Target, the excreted virulence factor EspC (type VII ESX) from Actinospica, possibly a single domain of it: MGDSFTADPSAIFQLGSEFEDQARALASSVPGFSGSAFSIGEAFGLLGACDGALSKYMAMLKNTVNGLEQLAEVWDRTGQQLQLTARAYLDVDTECAQSFAEIGGGAQ

Starting design, a 91-residue minibinder: MKEEEAERFFKKFMKDQIQKQIDMIEKLIDFLDNPELRKFYKKILKQMRKMLEAFEKSVGKNSKDSKEFKKFVKFLEKQVKDFRKFLKKYS

Modelled complex:
Amino acid sequence: MGDSFTADPSAIFQLGSEFEDQARALASSVPGFSGSAFSIGEAFGLLGACDGALSKYMAMLKNTVNGLEQLAEVWDRTGQQLQLTARAYLDVDTECAQSFAEIGGGAQ
Amino acid sequence: MKEEEAERFFKKFMKDQIQKQIDMIEKLIDFLDNPELRKFYKKILKQMRKMLEAFEKSVGKNSKDSKEFKKFVKFLEKQVKDFRKFLKKYS
């Protein structure tokens, strides 16, 4: 009950792999996003940036990039944790194969 | 890149990221057996779906408004915080 995951270790492991894959995809998209956003700010504001609009835009871009990078990191760690949890369930299932009646049907 | 193209790029990127987060949290919920935690993430999904709907309706309407950009930053910060909270409970 305190573990909070439904016991299907293979499915949990695959969800973990999906989190890691999506973390990698997100992280790889950040340079393209950042470069495009920087080019837009450059086109619209660099020559006339005496009112602080460029500085505000660049701060917002920096916050967005930082948020994307942090999200990729926590997704990767979530995937790793799910895979560790799945492996722990597999180890328990090997031992419980000799006592499987206690797990089936209504066990937690 | 023209201002309209840049805004369209930003809105599409933001929309796609919100949709991806919804997809991943939906999958995660299917494996949670803690009722309190399931209820918590179901509330978050409802909020995210409303935010996605609002972003879809705003495409092409507010070309000079940075409001969506600020909402997206807050969305990213909230998702990071929620996933870190999840990791603390299950590490």

The site was a largely hydrophobic stretch of the target's helices, plus a loop near its N-terminus. The binder's first helix ran from target I40 and F33, past W75 and F19, to L15 and I12, while its third helix lay along the target from M60 to Q81. All structures and binding changes described here were computed, and none was checked by measurement.

## Round 1: M1I and F10N

M1I with F10N was predicted to be damaging relative to the starting design, the first template. Binder M1 had touched target I40, and F10 had rested against target F33 and Y57. The variant could not be placed reliably, perhaps because a small amide covers aromatic rings poorly.

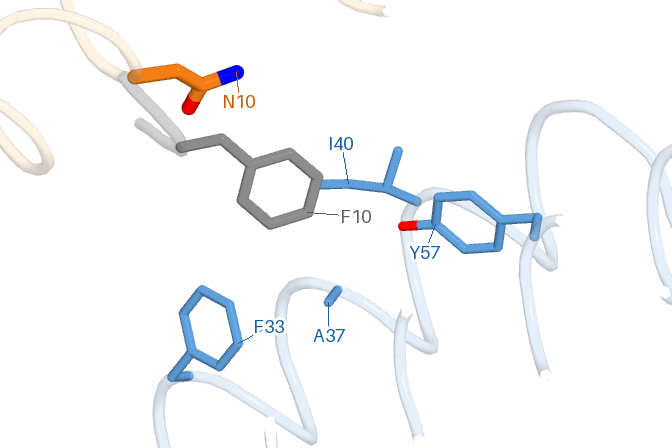
F10N overlaid on the template's pose, with the old side chain gray, the new one orange and target F33, A37, I40 and Y57 blue. The close-ups each come from a single predicted structure, whose polar contacts are dashed; the description keeps to bonds found in a majority of the models.

## Round 2: L32I, F83Y and Y90F

L32I, F83Y and Y90F together scored below the template, and the binding mode became uncertain. Of these positions, only F83 had made substantial contact, with target F19, V74, W75 and T78. An added hydroxyl may be hard to bury there.

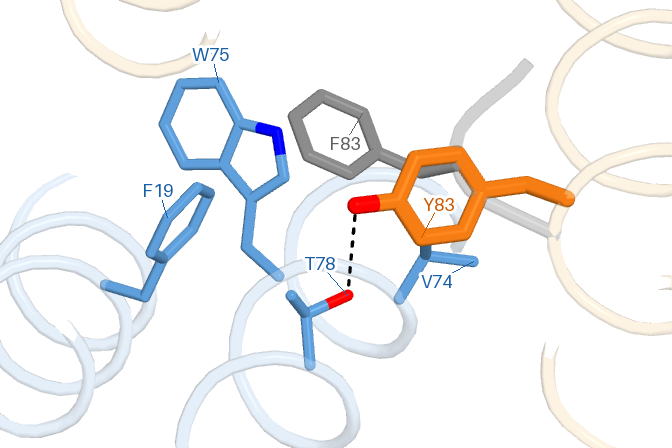
F83Y beside target F19, V74, W75 and T78.

## Round 3: E3M, F13V and V80A

Combining E3M, F13V and V80A was expected to reduce affinity sharply. Binder E3 had no stable partner, but F13 had met target F33 and L68, and V80 had met target Q70, L71 and V74. Shrinking both plausibly left gaps, though no dependable pose emerged.

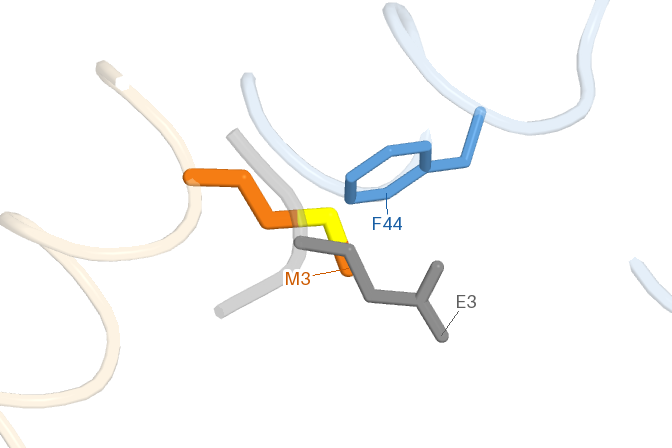
E3M overlaid on the template's pose, near target F44.

## Round 4: M1E, L28Y and D30H

M1E, L28Y and D30H came out behind in the prediction, with an unresolved pose. Binder M1 had contacted target I40, L28 had grazed target L15, and D30 had no regular partner. Charge or extra bulk beside those aliphatic residues may have been unwelcome.

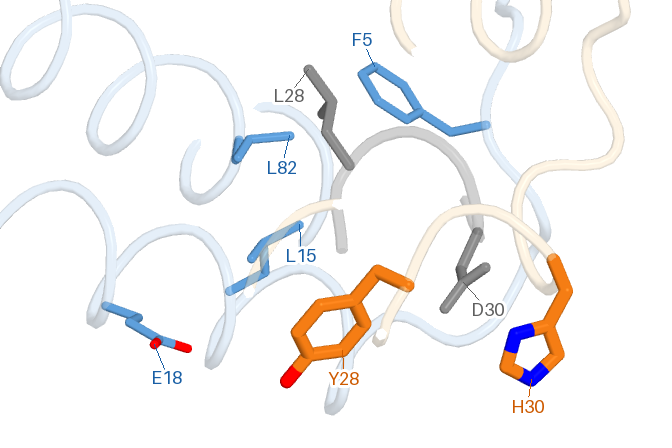
L28Y and D30H overlaid on the template's pose, with target F5, L15, E18 and L82.

## Round 5: F13H and V80M

The pair F13H and V80M scored below the template and gave no trustworthy complex. Histidine offers target F33 and L68 a more polar ring, while methionine is longer and more flexible than the valine beside target L71 and V74. Either could have disturbed the fit.

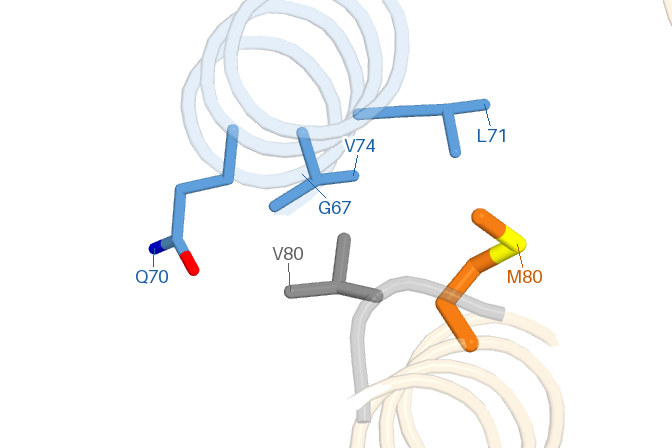
V80M overlaid on the template's pose, with target G67, Q70, L71 and V74.

## Round 6: Q17E, D33G and S91D

Q17E, D33G and S91D were predicted to be strongly damaging. Binder Q17 and S91 had only brushed target L26 and Q81, respectively, whereas D33 had hydrogen-bonded to the backbone of target F5. Glycine may have loosened that loop, but the placement was too uncertain to tell.

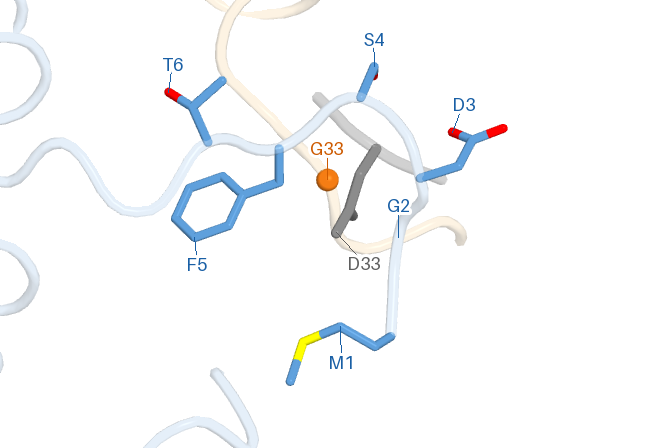
D33G beside target residues M1 through T6.

## Round 7: K2L, K20L and F31D

With K2L, K20L and F31D, the design fell far behind in the prediction and lacked a credible pose. The lysines had contributed little contact, but F31 had covered target A11, I12 and L15. Burying a carboxylate against that nonpolar patch would probably be costly.

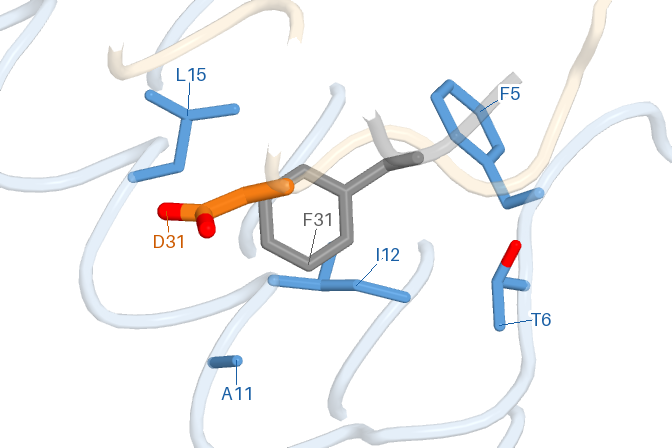
F31D overlaid on the template's pose, with target F5, T6, A11, I12 and L15.

## Round 8: E3M, M24Y and D33M

E3M, M24Y and D33M scored far below the template, leaving the binding mode undefined. Binder M24 had nestled among target E18, F19, Q22 and W75, where a rigid ring might not fit. D33M also removed the side chain able to bond to the target's backbone.

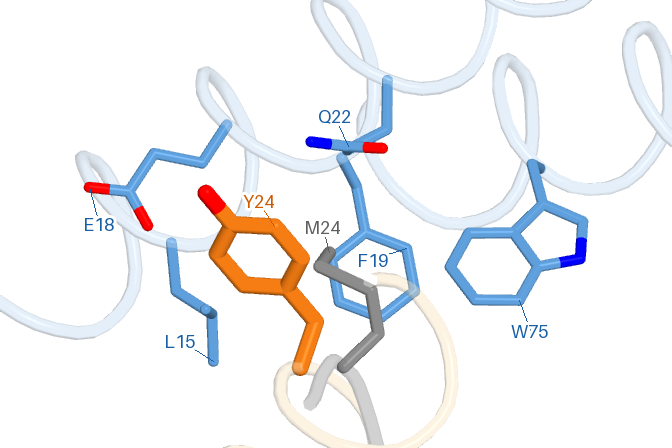
M24Y among target L15, E18, F19, Q22 and W75.

## Round 9: K27G, N34H and L87M

K27G, N34H and L87M were expected to reduce affinity greatly, and no convincing pose was found. Binder K27 had formed a salt bridge with target E18, L87 had touched target R77, T78 and Q81, and N34 had no lasting contact. Besides removing the bridge, glycine may have destabilized the first helix.

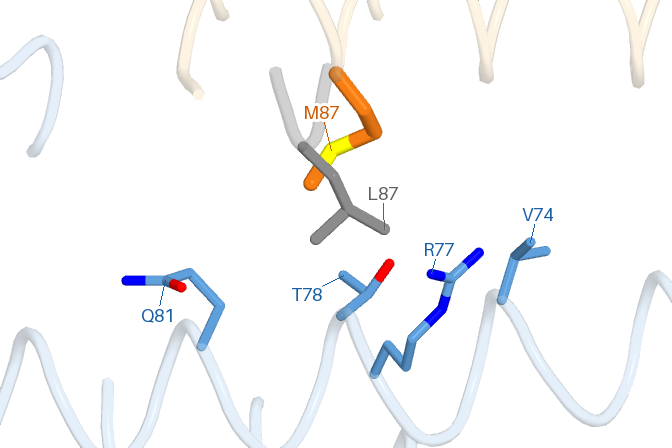
L87M overlaid on the template's pose, with target V74, R77, T78 and Q81.

## Round 10: E3D, F13Q and L32G

The set E3D, F13Q and L32G was predicted to be very damaging, with no settled placement. Only F13 had engaged the target consistently. Like valine and histidine, glutamine may have been a poor substitute for a large hydrophobic ring against target F33 and L68.

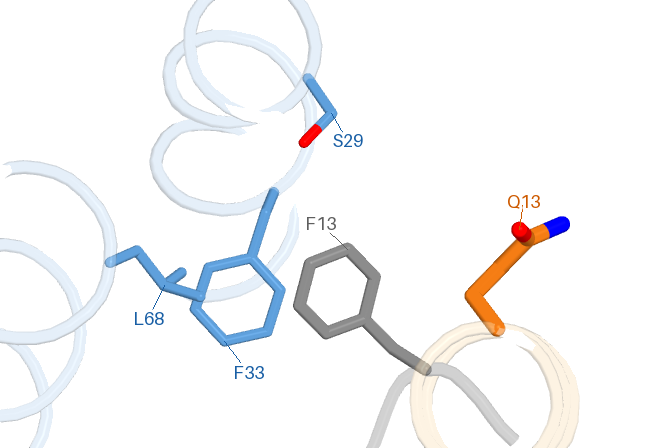
F13Q overlaid on the template's pose, with target S29, F33 and L68.

## Round 11: F9I, L32Q and Y90L

F9I, L32Q and Y90L came out far behind in the prediction. Binder F9 had lain against target F33 and S36, while L32 and Y90 were peripheral. Isoleucine's branching near the backbone might suit that spot poorly, but without a reliable pose the cause remained open.

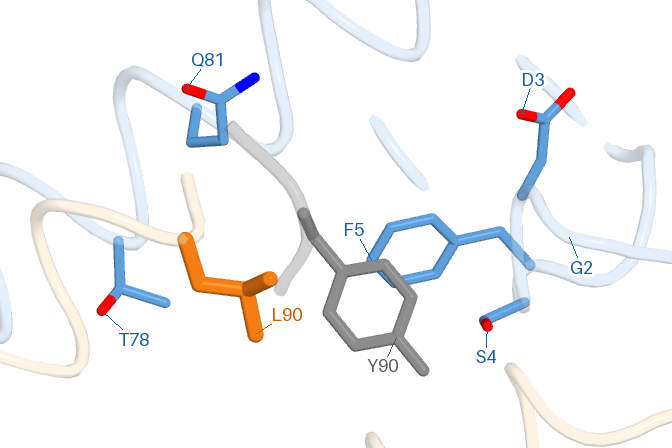
Y90L overlaid on the template's pose, with target G2, D3, S4, F5, T78 and Q81.

## Round 12: M24F, L32F and Y90E

M24F, L32F and Y90E scored below the template, again with an uncertain pose. Of these positions, only 24 had been well embedded. As with tyrosine, an aromatic ring there may have crowded target F19 and W75.

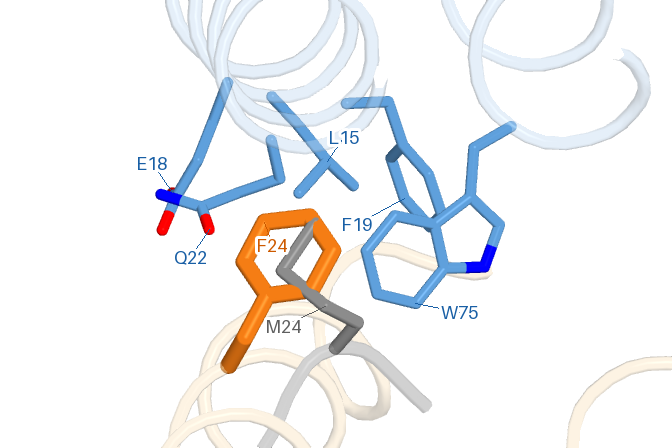
M24F overlaid on the template's pose, with target L15, E18, F19, Q22 and W75.

## Round 13: Q21E, M24L and F31L

Q21E, M24L and F31L were expected to enhance affinity, and the variant became the template. The pose shifted. Binder E21 stayed against target W75 but exchanged target L71 for Q22, and L24 kept all of methionine's partners. L31 still covered target A11 and I12, lost L15, and made a backbone hydrogen bond to target T6.

Nearby, binder L28 reached target L82, and D33 paired backbone to backbone with target F5. The leucines may have let the helix settle closer to the target's loop, although no mutation was tested alone.

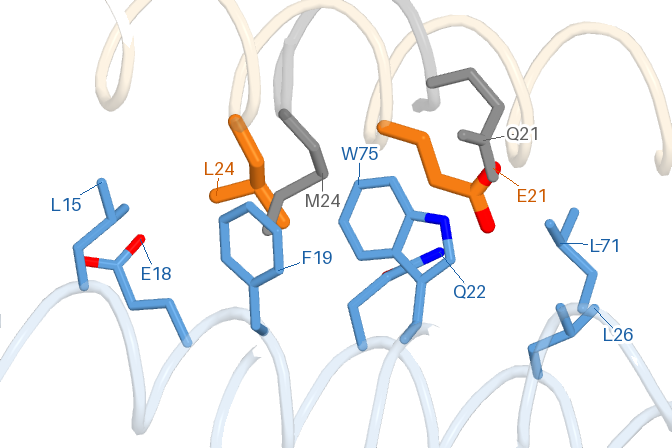
M24L and Q21E with target L15, E18, F19, Q22, L26, L71 and W75.

## Round 14: S63T and F69V

S63T with F69V was predicted to be severely damaging, and the pose became unreliable. Binder S63 had no persistent partner, whereas F69 had leaned on target M60. Valine has less reach, and both replacements are beta-branched, which may have weakened the third helix.

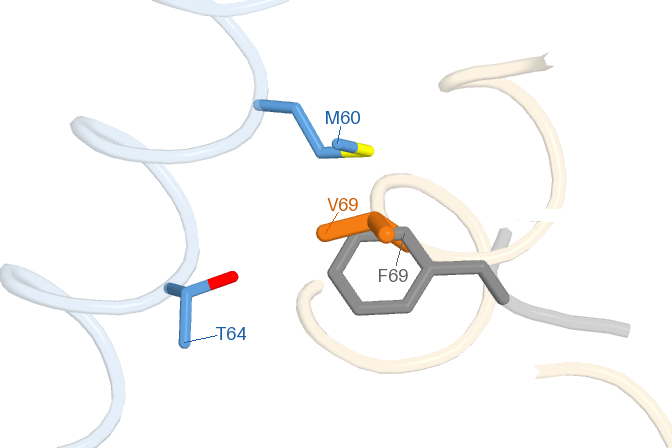
F69V overlaid on the template's pose, with target M60 and T64.

## Round 15: M14L, K64A and S66L

M14L, K64A and S66L came out ahead in the prediction and were carried forward. Binder positions 14 and 64 lost their contacts with target L68 and K56, respectively, and none of the new side chains engaged the target consistently. Binder E3 gained target F44, while N34 lost a backbone bond to target S4. These contacts did not explain the gain; better helix stability is one possibility.

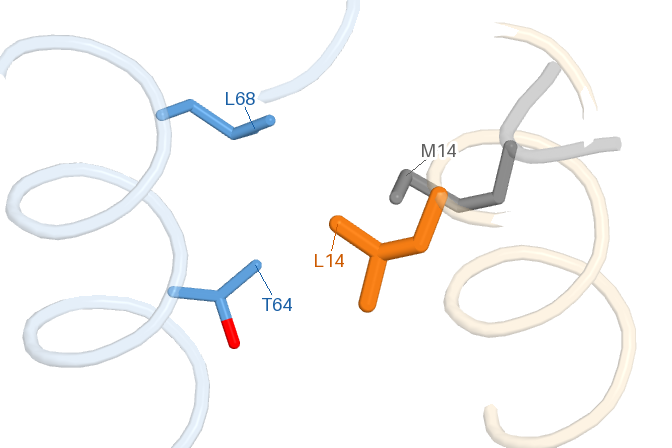
M14L near target T64 and L68.

## Round 16: D33A and L76N

D33A with L76N was predicted to be advantageous and joined the template. Binder A33 lost aspartate's hydrogen bond to target A7 but retained the backbone pairing with target F5 and the contact with T6. N76 met target V74, where leucine had only skimmed L71.

Elsewhere, binder E21 hydrogen-bonded to target W75 and N34 regained its bond to target S4, while I25 left target F19 and W75. The aspartate was evidently dispensable here. Alanine, stiffer than glycine and smaller than methionine, may suit this loop, though those were tried on another template.

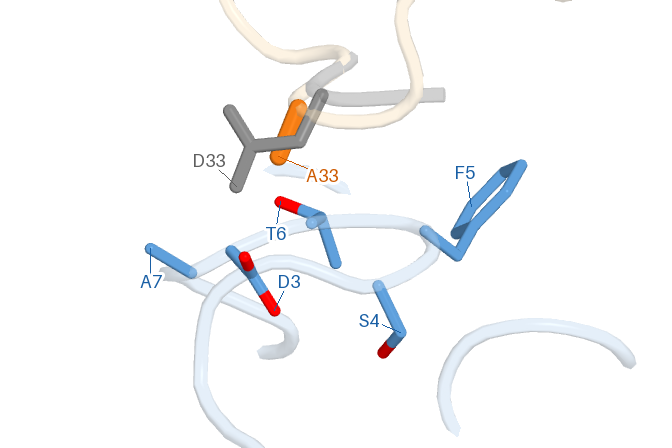
D33A beside target D3, S4, F5, T6 and A7.

## Round 17: L32I, A64S and F83I

L32I, A64S and F83I scored below the template. Binder I32 preserved the contact with target F5, and S64 gave up only a faint touch on target M60. The clearest loss was at position 83, where phenylalanine had spanned target F5, Q81 and L82 but isoleucine reached only Q81.

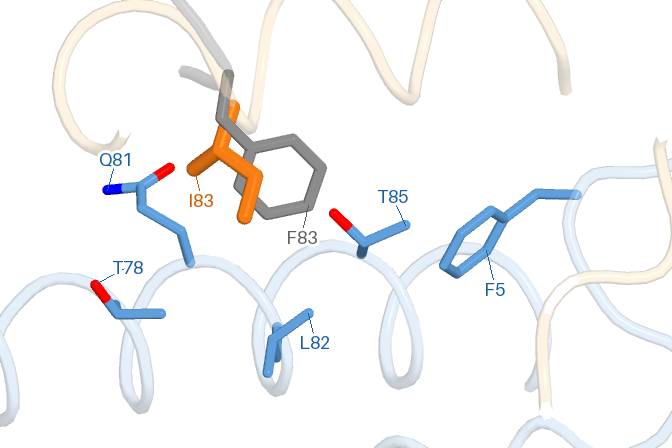
F83I with target F5, T78, Q81, L82 and T85.

## Round 18: F9L, L24I and K27V

F9L, L24I and K27V were predicted to be tolerated, scoring about level with the template, which was retained. Binder L9 lost target I40, I24 lost target F19, and V27 lost target L15 and the salt bridge to E18. New contacts, including binder E5 with target I40 and E21 with target F19, may have compensated.

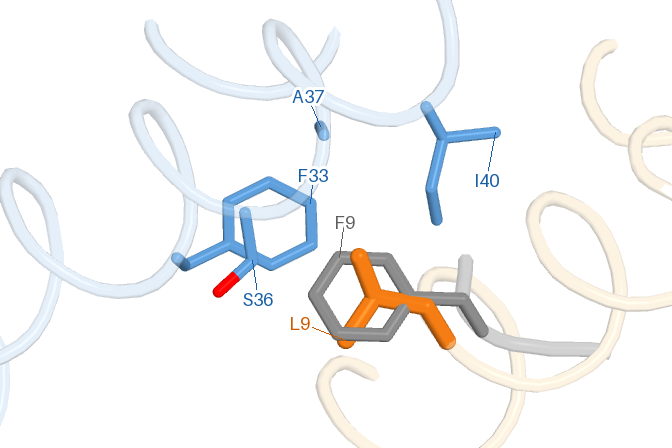
F9L with target F33, S36, A37 and I40.

## Round 19: Q17V, F72Y and Y90F

Q17V, F72Y and Y90F were expected to enhance affinity and were kept. Binder Q17 had touched only target L26, whereas V17 also reached L68 and W75, a hydrophobic cluster suited to valine. Y72 maintained the contact with target L71, and F90 newly engaged target S4 and F5. Y90F had also appeared in the unfavorable round 2, so any benefit may depend on the pose or the accompanying mutations.

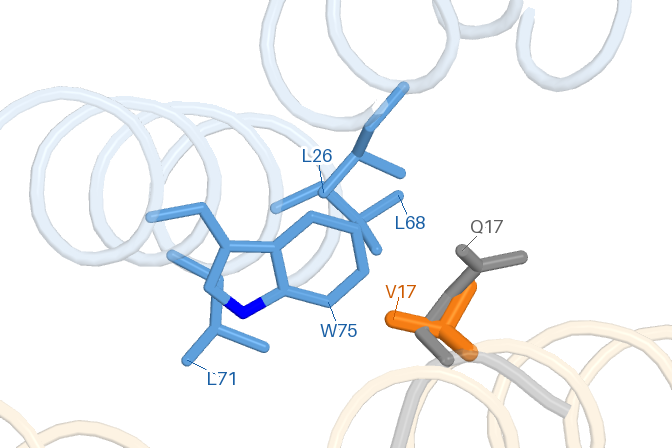
Q17V among target L26, L68, L71 and W75.

## The resulting design

The best design overall came from round 19: MKEEEAERFFKKFLKDVIQKEIDLIEKLIDLLANPELRKFYKKILKQMRKMLEAFEKSVGKNSADLKEFKKYVKFNEKQVKDFRKFLKKFS

It carried M14L, Q17V, Q21E, M24L, F31L, D33A, K64A, S66L, F72Y, L76N and Y90F. It scored far above the start, with a confidently modelled interface.

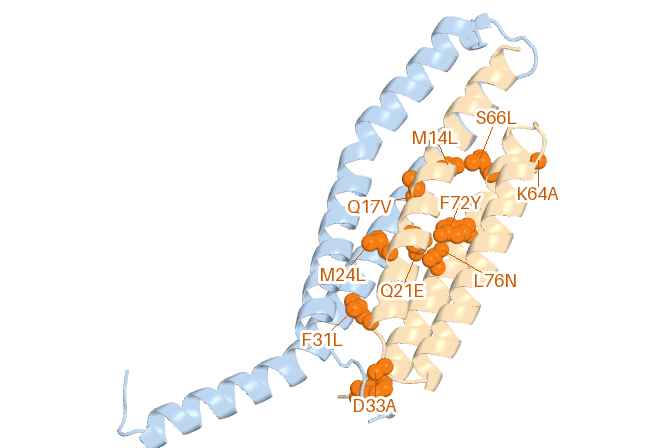
The final complex, with the target pale blue, the binder pale orange and side chains that differ from the start as orange spheres.

## What the target wants

The predictions favored a long hydrophobic face on the binder's first helix: phenylalanines at 10 and 13 around target F33, phenylalanine or leucine at 9, valine at 17 against target L26, L68 and W75, an aliphatic residue at 24 near target F19, and leucine at 31 over target A11 and I12. Binder E21 supplied a hydrogen bond to target W75, while the salt bridge from K27 to target E18 appeared replaceable.

They also favored backbone pairing of binder 33 and 34 with target F5 and S4. On the third helix, they preferred phenylalanine at 69 near target G67 and L68, at 83 near target Q81 and L82, and possibly at 90 beside target F5.

Because mutations came in groups, the warnings are inferences. The predictions discouraged small or polar residues at binder 10 and 13, aromatics at 24, aspartate at 31, glycine at 27, 32 or 33, and shorter branched side chains at 69 and 83.